# Designing a nanobody against ribosomal protein uL24

The target is uL24, a protein of the large subunit of the bacterial ribosome. The site of interest is a set of strands and adjoining loops, where hydrophobic side chains lie among polar and charged ones.

Target sequence: MKIKTGDKVRVITGKEKGKEGAVLQVFPQLERVVVEGINLSTRHLRARSKDAPGQKIRFPAPIHISNVSLISAKSGKSGRVGYKIIEKDGVRTKIRVLRSKGTSEDIE

Starting nanobody (VHH) sequence: QLQLQESGPGLVKPSETLSLTCTVSGGSVSNSDYYWGWIRQPPGKGLEWIGHILGVRSTIYNPSLENRVTISVDTSKNQFSLKLSSVTAADTAVYYCARATLQSLMSGDLDSYYRGQGTLVTVSS

This is the structural model for those sequences.
């Protein structure tokens, strides 16, 4: 998936545009991510016991990856995720790069 | 096989800090797919969620306890801990360390959390 856990991202659309946060979790099949401090939702936690009180929590709910852009930890630049092929020990692998205004930066 | 084991004092005096440690085997506390946290069960009552930490950085606490609770992680020992300050008799409970997923949180079902065996902590003079 383009975005990985631990990446820093910026929201690029919607009411939270411009906010930044770390990716806490990814859902590749849904193309969604959970970003710290973004899209906060309230959920009621309860046990199945009828005598247990309900408890509210707020936590960041998943958002679609099209709503965020990656921020490089190295440069602080933001942009689109791209890929390039490298050879290491005779094995070809695909690594992520950050593409921003005609530039590319390795982010792995 | 994942195993969660609670450890710490079983008796704490009022106004002092309750301190527990959870040792994780068969998994890693730094795994960012999981929330590591604490649940308690007061005598004769249901489960009460205390809080979680995701990996080593993002904490979420029960609002009723957030002023008194700290959850932290020691990755070198593969442990996470609970500190609950200014305890009273109302804090007497069986304390469980727990692992949850985002799906567990979204469902709101505390019984779906993976829990340790639990340890009784009594707050008494």
């Amino acid at each position: 998936m383009k975005i990985k856990t631990g990446d820093k991202v910026r929201v690029i659309t919607g009411k939270e545009k411009g906010k930044e946060g770390a990716v806490l979790q990814v859902f590749p099949q849904l193309e969604r991510v959970v970003v710290e401090g973004i899209n906060l939702s309230t959920r009621h936690l309860r046990a199945r016991s009828k005598d247990a009180p309900g408890q509210k929590i707020r936590f960041p709910a998943p958002i679609h990856i099209s709503n965020v852009s990656l921020i490089s930890a190295k440069s602080g630049k933001s942009g689109r995720v791209g890929y390039k092929i490298i050879e290491k020990d005779g094995v070809r692998t695909k690594i992520r790069v950050l593409r921003s205004k005609g530039t590319s930066e390795d982010i792995e | 096989q994942l195993q969660l084991q609670e450890s710490g004092p079983g008796l704490v005096k009022p106004s002092e800090t309750l301190s527990l440690t959870c040792t994780v085997s068969g998994g890693s506390v730094s795994n960012s797919d999981y929330y590591w946290g604490w649940i308690r069960q007061p005598p004769g009552k249901g489960l009460e969620w205390i809080g979680h930490i995701l990996g080593v950085r993002s904490t979420i606490y029960n609002p009723s306890l957030e002023n008194r609770v700290t959850i932290s992680v020691d990755t070198s020992k593969n442990q996470f801990s609970l500190k609950l300050s200014s305890v009273t008799a109302a804090d007497t409970a069986v304390y469980y360390c727990a692992r949850a997923t985002l799906q567990s949180l979204m469902s709101g079902d505390l019984d779906s959390y993976y829990r340790g065996q639990g340890t009784l902590v009594t707050v008494s003079s």

Residues are numbered sequentially along each chain, not by an antibody scheme. All structures and binding effects here are inferred by computation, not observed. Each design is made from, and compared with, the best one so far, called the working design.

## CDR3 and CDR1

Design 1. Which word suits the predicted binding of the M106V variant: stronger or weaker?

Prediction: Neither; about equal. In CDR3, the binder's Met106 rests against target Arg43 and Phe59. The shorter valine only grazes Arg43, and binder Leu47 and Asp111 lose touch with target Ala47. This packing apparently contributes little. The starting sequence remains the working design.

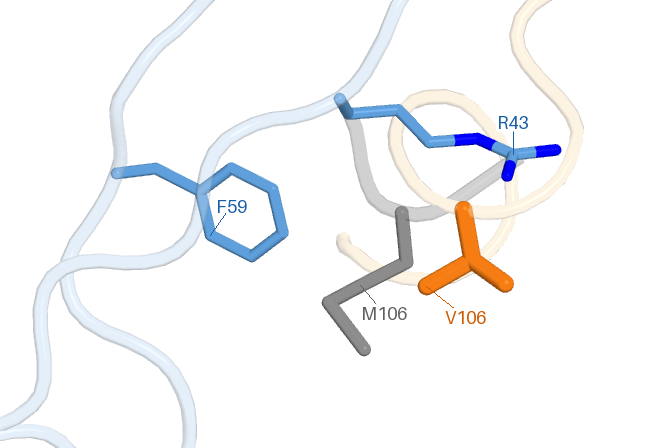
M106V beside target Arg43 and Phe59, with the old side chain in gray, the new one in orange and target residues in blue. Here and below, any dashes link polar atoms that lie close in one sampled model; the text counts only contacts that most of the models share.

Design 2. Would the G108W variant be expected to bind less well than the working design?

Prediction: Yes, less well. Gly108 in CDR3 forms a backbone-to-backbone hydrogen bond with target Arg46, and with tryptophan there, no reliable complex emerges. Such a close approach may depend on glycine's small size or flexibility.

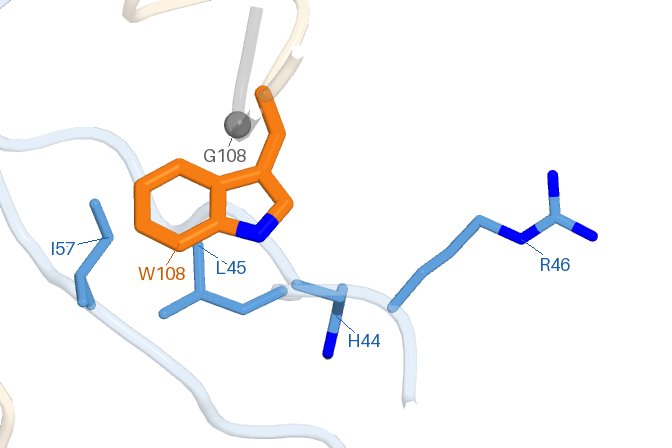
G108W with target His44, Leu45, Arg46 and Ile57.

Design 3. Does M106D+G108R+L110F do anything to modelled binding at all?

Prediction: Yes, it weakens it. Besides Met106 and Gly108, this replaces CDR3's Leu110, which lies along target Leu45, Arg46 and Ala47 and pairs its backbone with that of Arg46. The variant cannot be placed with confidence. Losing the glycine is a plausible cause, but the mutations are not separated here.

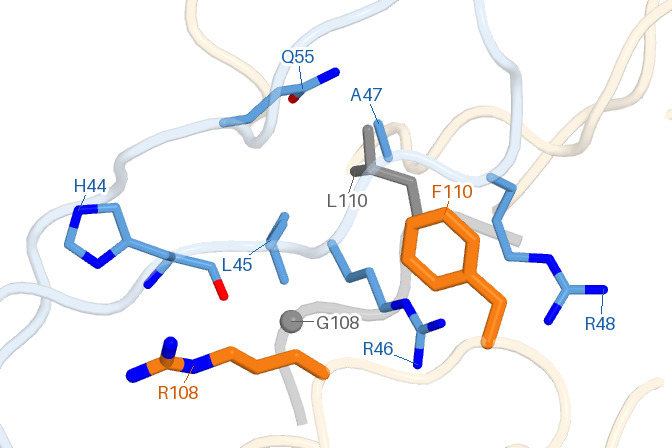
G108R and L110F with target His44 through Arg48 and Gln55.

Design 4. How does G108L rate as a modification to binding?

Prediction: Harmful, most likely. The glycine's hydrogen bond to target Arg46 again gives way to an uncertain complex. Leucine is much smaller than tryptophan, which suggests that even moderate bulk is unwelcome at this point in the loop.

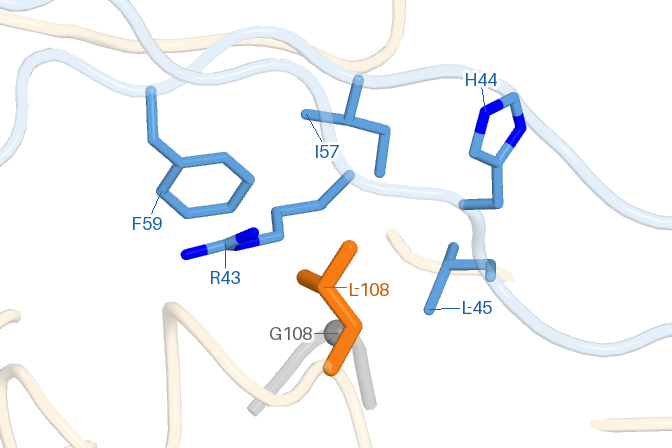
G108L with target Arg43, His44, Leu45, Ile57 and Phe59.

Design 5. Were the binder to carry S32L+Y35V+Y113N, how would it fare against the target?

Prediction: Likely worse than the working design. In CDR1, Ser32 has no steady contact and Tyr35 just brushes target Gln25, while CDR3's Tyr113 just brushes target Leu45. The variant finds no dependable position, a result these faint contacts do not explain.

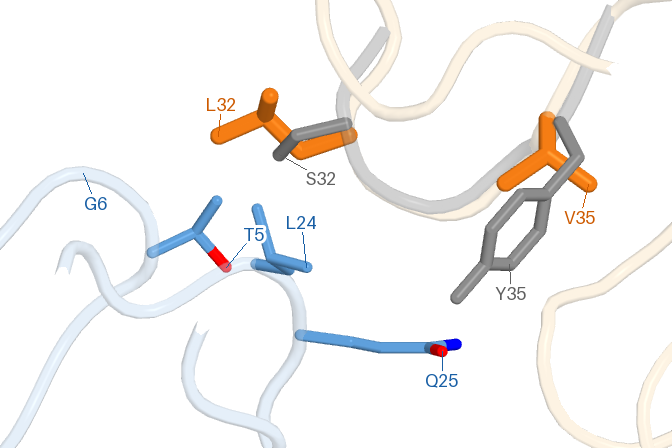
S32L and Y35V, laid onto the earlier design's pose, near target Thr5, Gly6, Leu24 and Gln25.

## Around target Arg58 and Phe59

Design 6. Is the computed binding of the I60E variant stronger or weaker?

Prediction: Stronger. In CDR2, Ile60 lies against target Phe59, whereas glutamate lies along target Arg58 and forms a salt bridge with it. Elsewhere, binder Asp33 and His52 gain hydrogen bonds to target Gln25 and the Arg58 backbone respectively, and binder Trp49 meets target Lys56. In exchange, binder Leu47 leaves target Ala47, Met106 leaves target Arg43, and Leu110 loses its hydrogen bond to target Arg46. Engaging Arg58 and its strand seems to outweigh those losses. I60E joins the working design.

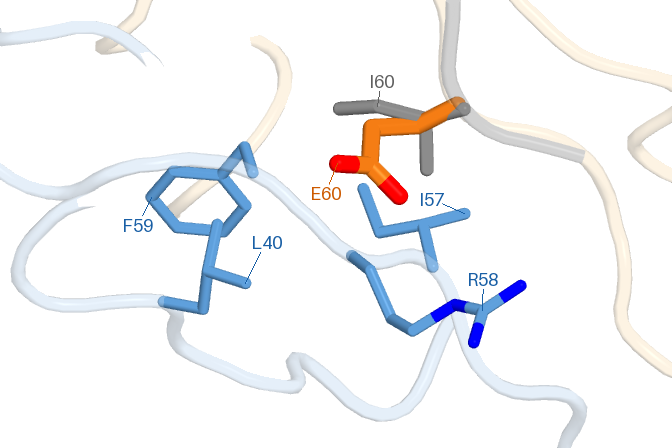
I60E with target Leu40, Ile57, Arg58 and Phe59.

Design 7. Would the M106R variant be expected to bind less well than the working design?

Prediction: No, it would bind better. Arginine keeps methionine's packing against target Phe59 and adds a backbone hydrogen bond with target Arg43. In the framework, Gly46 gains a backbone hydrogen bond with target Asp51, and Trp49 reaches target Arg58. Arginine's long hydrocarbon stem can stand in for methionine, so the gain may come from the added contacts. M106R is carried forward.

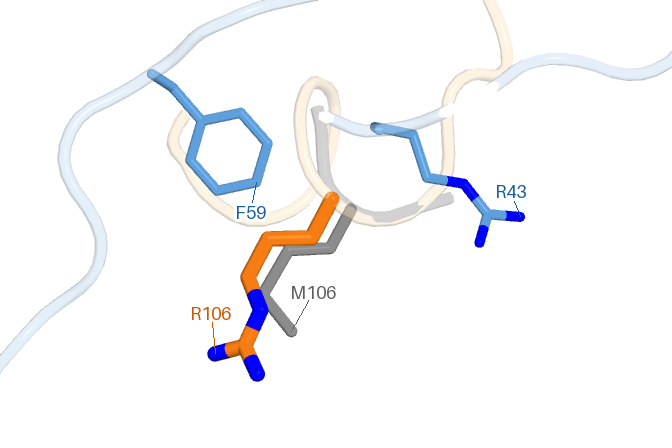
M106R with target Arg43 and Phe59.

Design 8. Does Y35M+S58R+L105Y have any effect on modelled binding?

Prediction: Yes, it weakens it greatly. Each CDR has a contacting residue replaced: Tyr35 now hydrogen-bonds to and leans on target Gln25, Ser58 sits against target Glu36, and Leu105 against target Phe59. Although arginine could in principle pair with Glu36, no credible complex results, and no single mutation can be blamed.

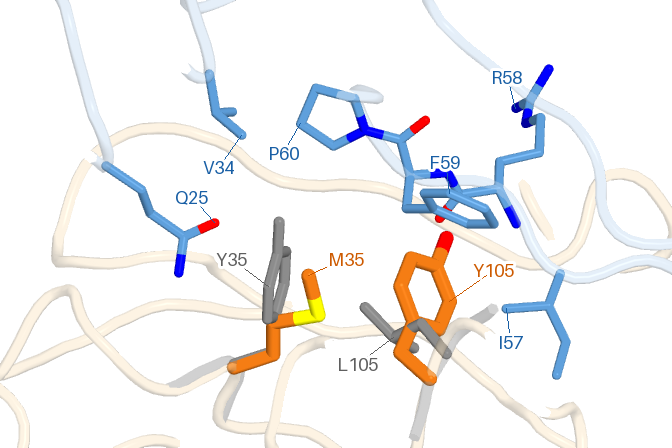
L105Y and Y35M, laid onto the earlier design's pose, with target Gln25, Val34 and Ile57 through Pro60.

## CDR2 and the margins of CDR3

Design 9. How does D111E rate as a change to binding?

Prediction: Neutral, most likely. CDR3's Asp111 touches the target in the starting design but has no lasting contact by this stage. Glutamate carries the same charge on a longer chain and finds no partner either. Aspartate stays.

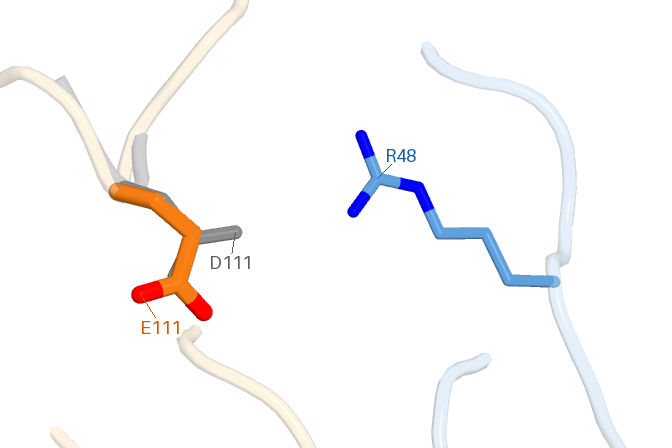
D111E with target Arg48.

Design 10. Were the binder to carry V56G+E60D+Q103L, how would it compare with the working design?

Prediction: Likely better. Binder positions 56 in CDR2 and 103 in CDR3 make no steady target contact before or after. Asp60 still lies against target Arg58 but lacks glutamate's salt bridge, while binder Tyr35 gains packing with target Pro60. The contacts do not clearly explain the improvement, and no one mutation can take the credit. All three enter the working design.

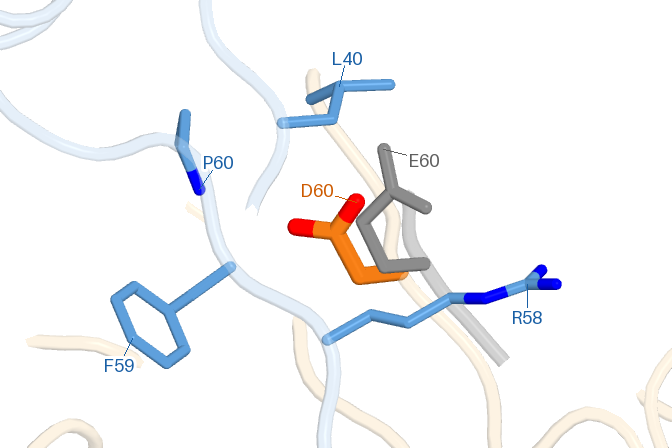
E60D with target Leu40, Arg58, Phe59 and Pro60.

Design 11. Stronger or weaker: which describes the predicted binding of the S107R variant?

Prediction: Neither; about equal. Ser107 in CDR3 has no steady partner, and arginine only skims target Arg43. A position so loosely involved may tolerate the extra size and charge without profiting from them. Serine is retained.

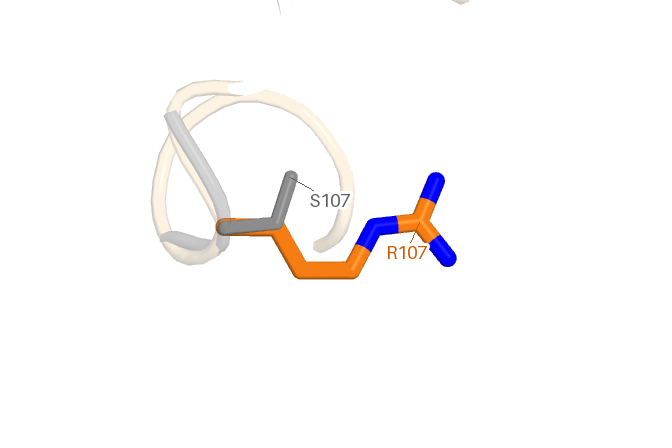
S107R, with no target residue close enough to be drawn.

Design 12. Would the Y113W variant be expected to bind less well than the working design?

Prediction: Yes, far less well. Either ring at this CDR3 position makes only glancing contact with target Ile57, but other contacts shift. Binder Tyr35 loses its packing with target Gln25 and Pro60, Gly46 loses its bond to target Asp51, and Arg106 comes close to the like charge of target Arg43. New contacts, from binder Glu48 to target Gln55 and from binder Gly108 to target Arg46, do not appear to compensate. The larger ring may alter how the whole nanobody sits.

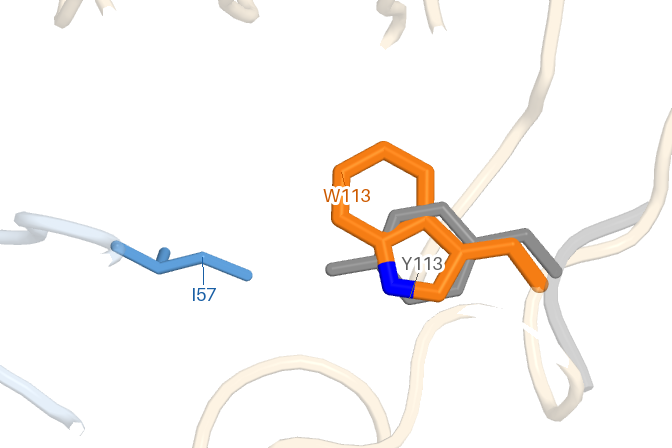
Y113W with target Ile57.

## Along the strand from target Ile57 to Pro60, and out to CDR1

Design 13. Does S58D+Y61V+L105Y change computed binding at all?

Prediction: Yes, it weakens it sharply. In CDR2, Ser58 lightly touches target Leu24 and Glu36, and Tyr61 lightly touches target Arg58. CDR3's Leu105 rests on target Phe59. The variant has no trustworthy placement. L105Y also appears in design 8, which casts suspicion on it, but it is never tried alone, and an aspartate near target Glu36 could be repelled.

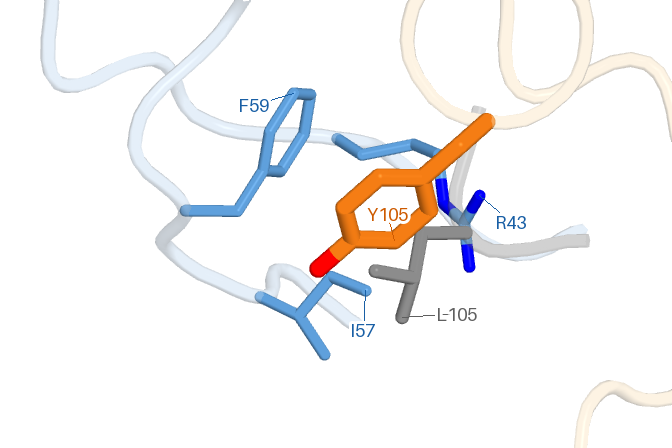
L105Y with target Arg43, Ile57 and Phe59.

Design 14. How should the effect of G108M on binding be rated?

Prediction: Harmful, most likely. By now the binder's Gly108 merely grazes target Arg43, Leu45 and Ile57. Methionine packs against these and target His44, so more contact need not mean better predicted binding. Since tryptophan and leucine also lose, the loop may need a backbone shape that glycine adopts most easily.

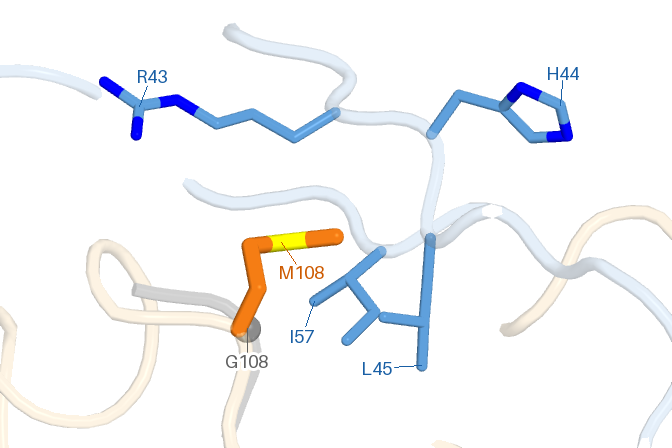
G108M with target Arg43, His44, Leu45 and Ile57.

Design 15. If the binder carried D60Y, how would it fare against the target?

Prediction: Likely on par with the working design. CDR2's Asp60 lies against target Arg58. Tyrosine keeps that contact and spreads over target Leu40, Phe59 and Pro60. A negative charge therefore seems dispensable here, perhaps because broader packing makes up for it. The working design keeps aspartate.

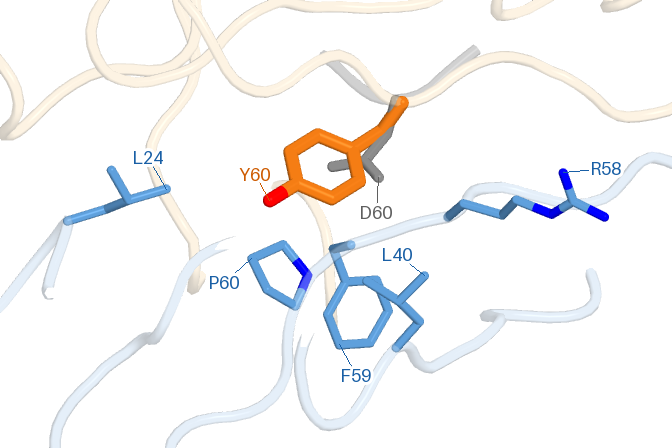
D60Y with target Leu24, Leu40, Arg58, Phe59 and Pro60.

Design 16. Is modelled binding stronger or weaker with S32H+Y34S+Y61D?

Prediction: Much weaker. In CDR1, Ser32 now has a backbone hydrogen bond with target Gln25, which Tyr34 also brushes, and CDR2's Tyr61 brushes target Arg58. The variant settles into no convincing complex. The tyrosines may help shape the binder's own loops, though their loss cannot be separated from that of the serine.

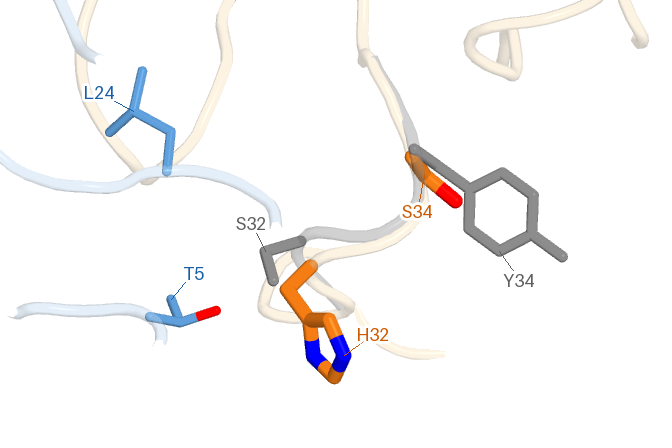
S32H and Y34S, laid onto the earlier design's pose, with target Thr5 and Leu24.

Design 17. Would the Y113D variant be expected to bind less well than the working design?

Prediction: Yes, far less well. The binder's Tyr113 scarcely reaches target Ile57, yet aspartate leaves the complex without a reliable arrangement. Direct contact does not account for this. With both a larger ring and a small acid faring so poorly, tyrosine may be supporting the conformation of CDR3.

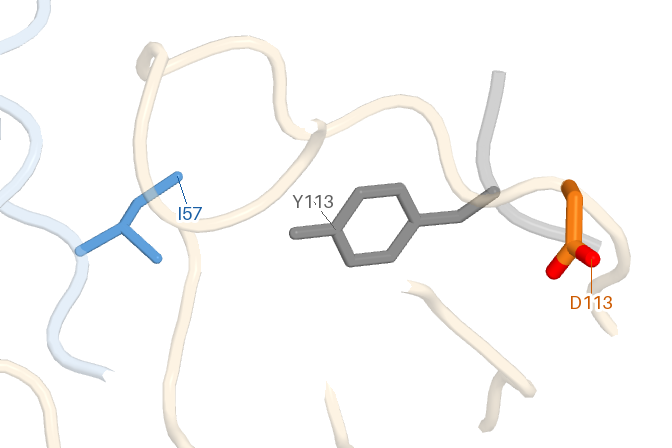
Y113D, laid onto the earlier design's pose, with target Ile57.

## The whole interface

The best overall is design 10, which differs from the start by V56G+I60D+Q103L+M106R. It is predicted to bind far better than the starting nanobody, with moderate confidence in the modelled interface.

Final sequence: QLQLQESGPGLVKPSETLSLTCTVSGGSVSNSDYYWGWIRQPPGKGLEWIGHILGGRSTDYNPSLENRVTISVDTSKNQFSLKLSSVTAADTAVYYCARATLLSLRSGDLDSYYRGQGTLVTVSS

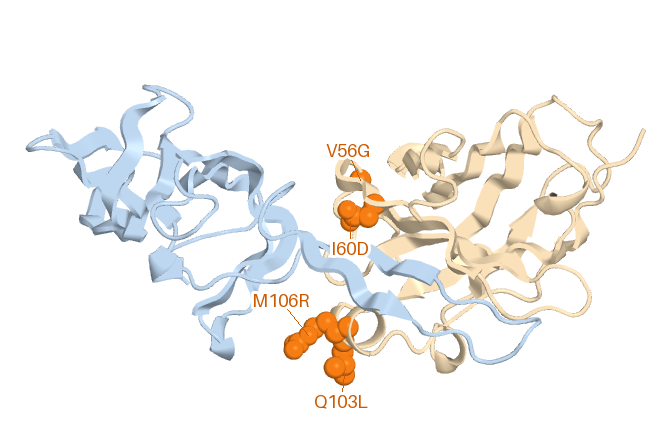
The final complex, with the target in pale blue, the binder in pale orange and side chains that differ from the start as orange spheres.

The predictions favor a binder that follows the target strand from Gln55 to Pro60. Framework Trp49 lays a broad aromatic side chain along target Lys56, Ile57 and Arg58, and binder His52, Asp60, Pro63 and Glu66 gather around Arg58, with Glu66 supplying a salt bridge. At binder position 60, the favored side chains are those that lie against Arg58, whether acidic or aromatic.

Target Phe59 takes hydrocarbon packing from CDR3's Leu102, Leu105 and Arg106, and arginine, with its added hydrogen bond, is preferred over methionine at 106. Target Gln25 takes hydrogen bonds from CDR1's Ser32, Asp33 and Tyr35. In CDR2, Leu54 and Arg57 cover target Leu24, and Arg57 pairs with target Glu36, although these residues, like those of the framework, are never mutated.

The predictions also favor keeping glycine at binder position 108 and tyrosine at 113, however little they touch the target. They argue against adding bulk at 108, even where it adds contact, and, less certainly because the evidence comes from combined mutations, against replacing the binder's Tyr35, Tyr61 or Leu105.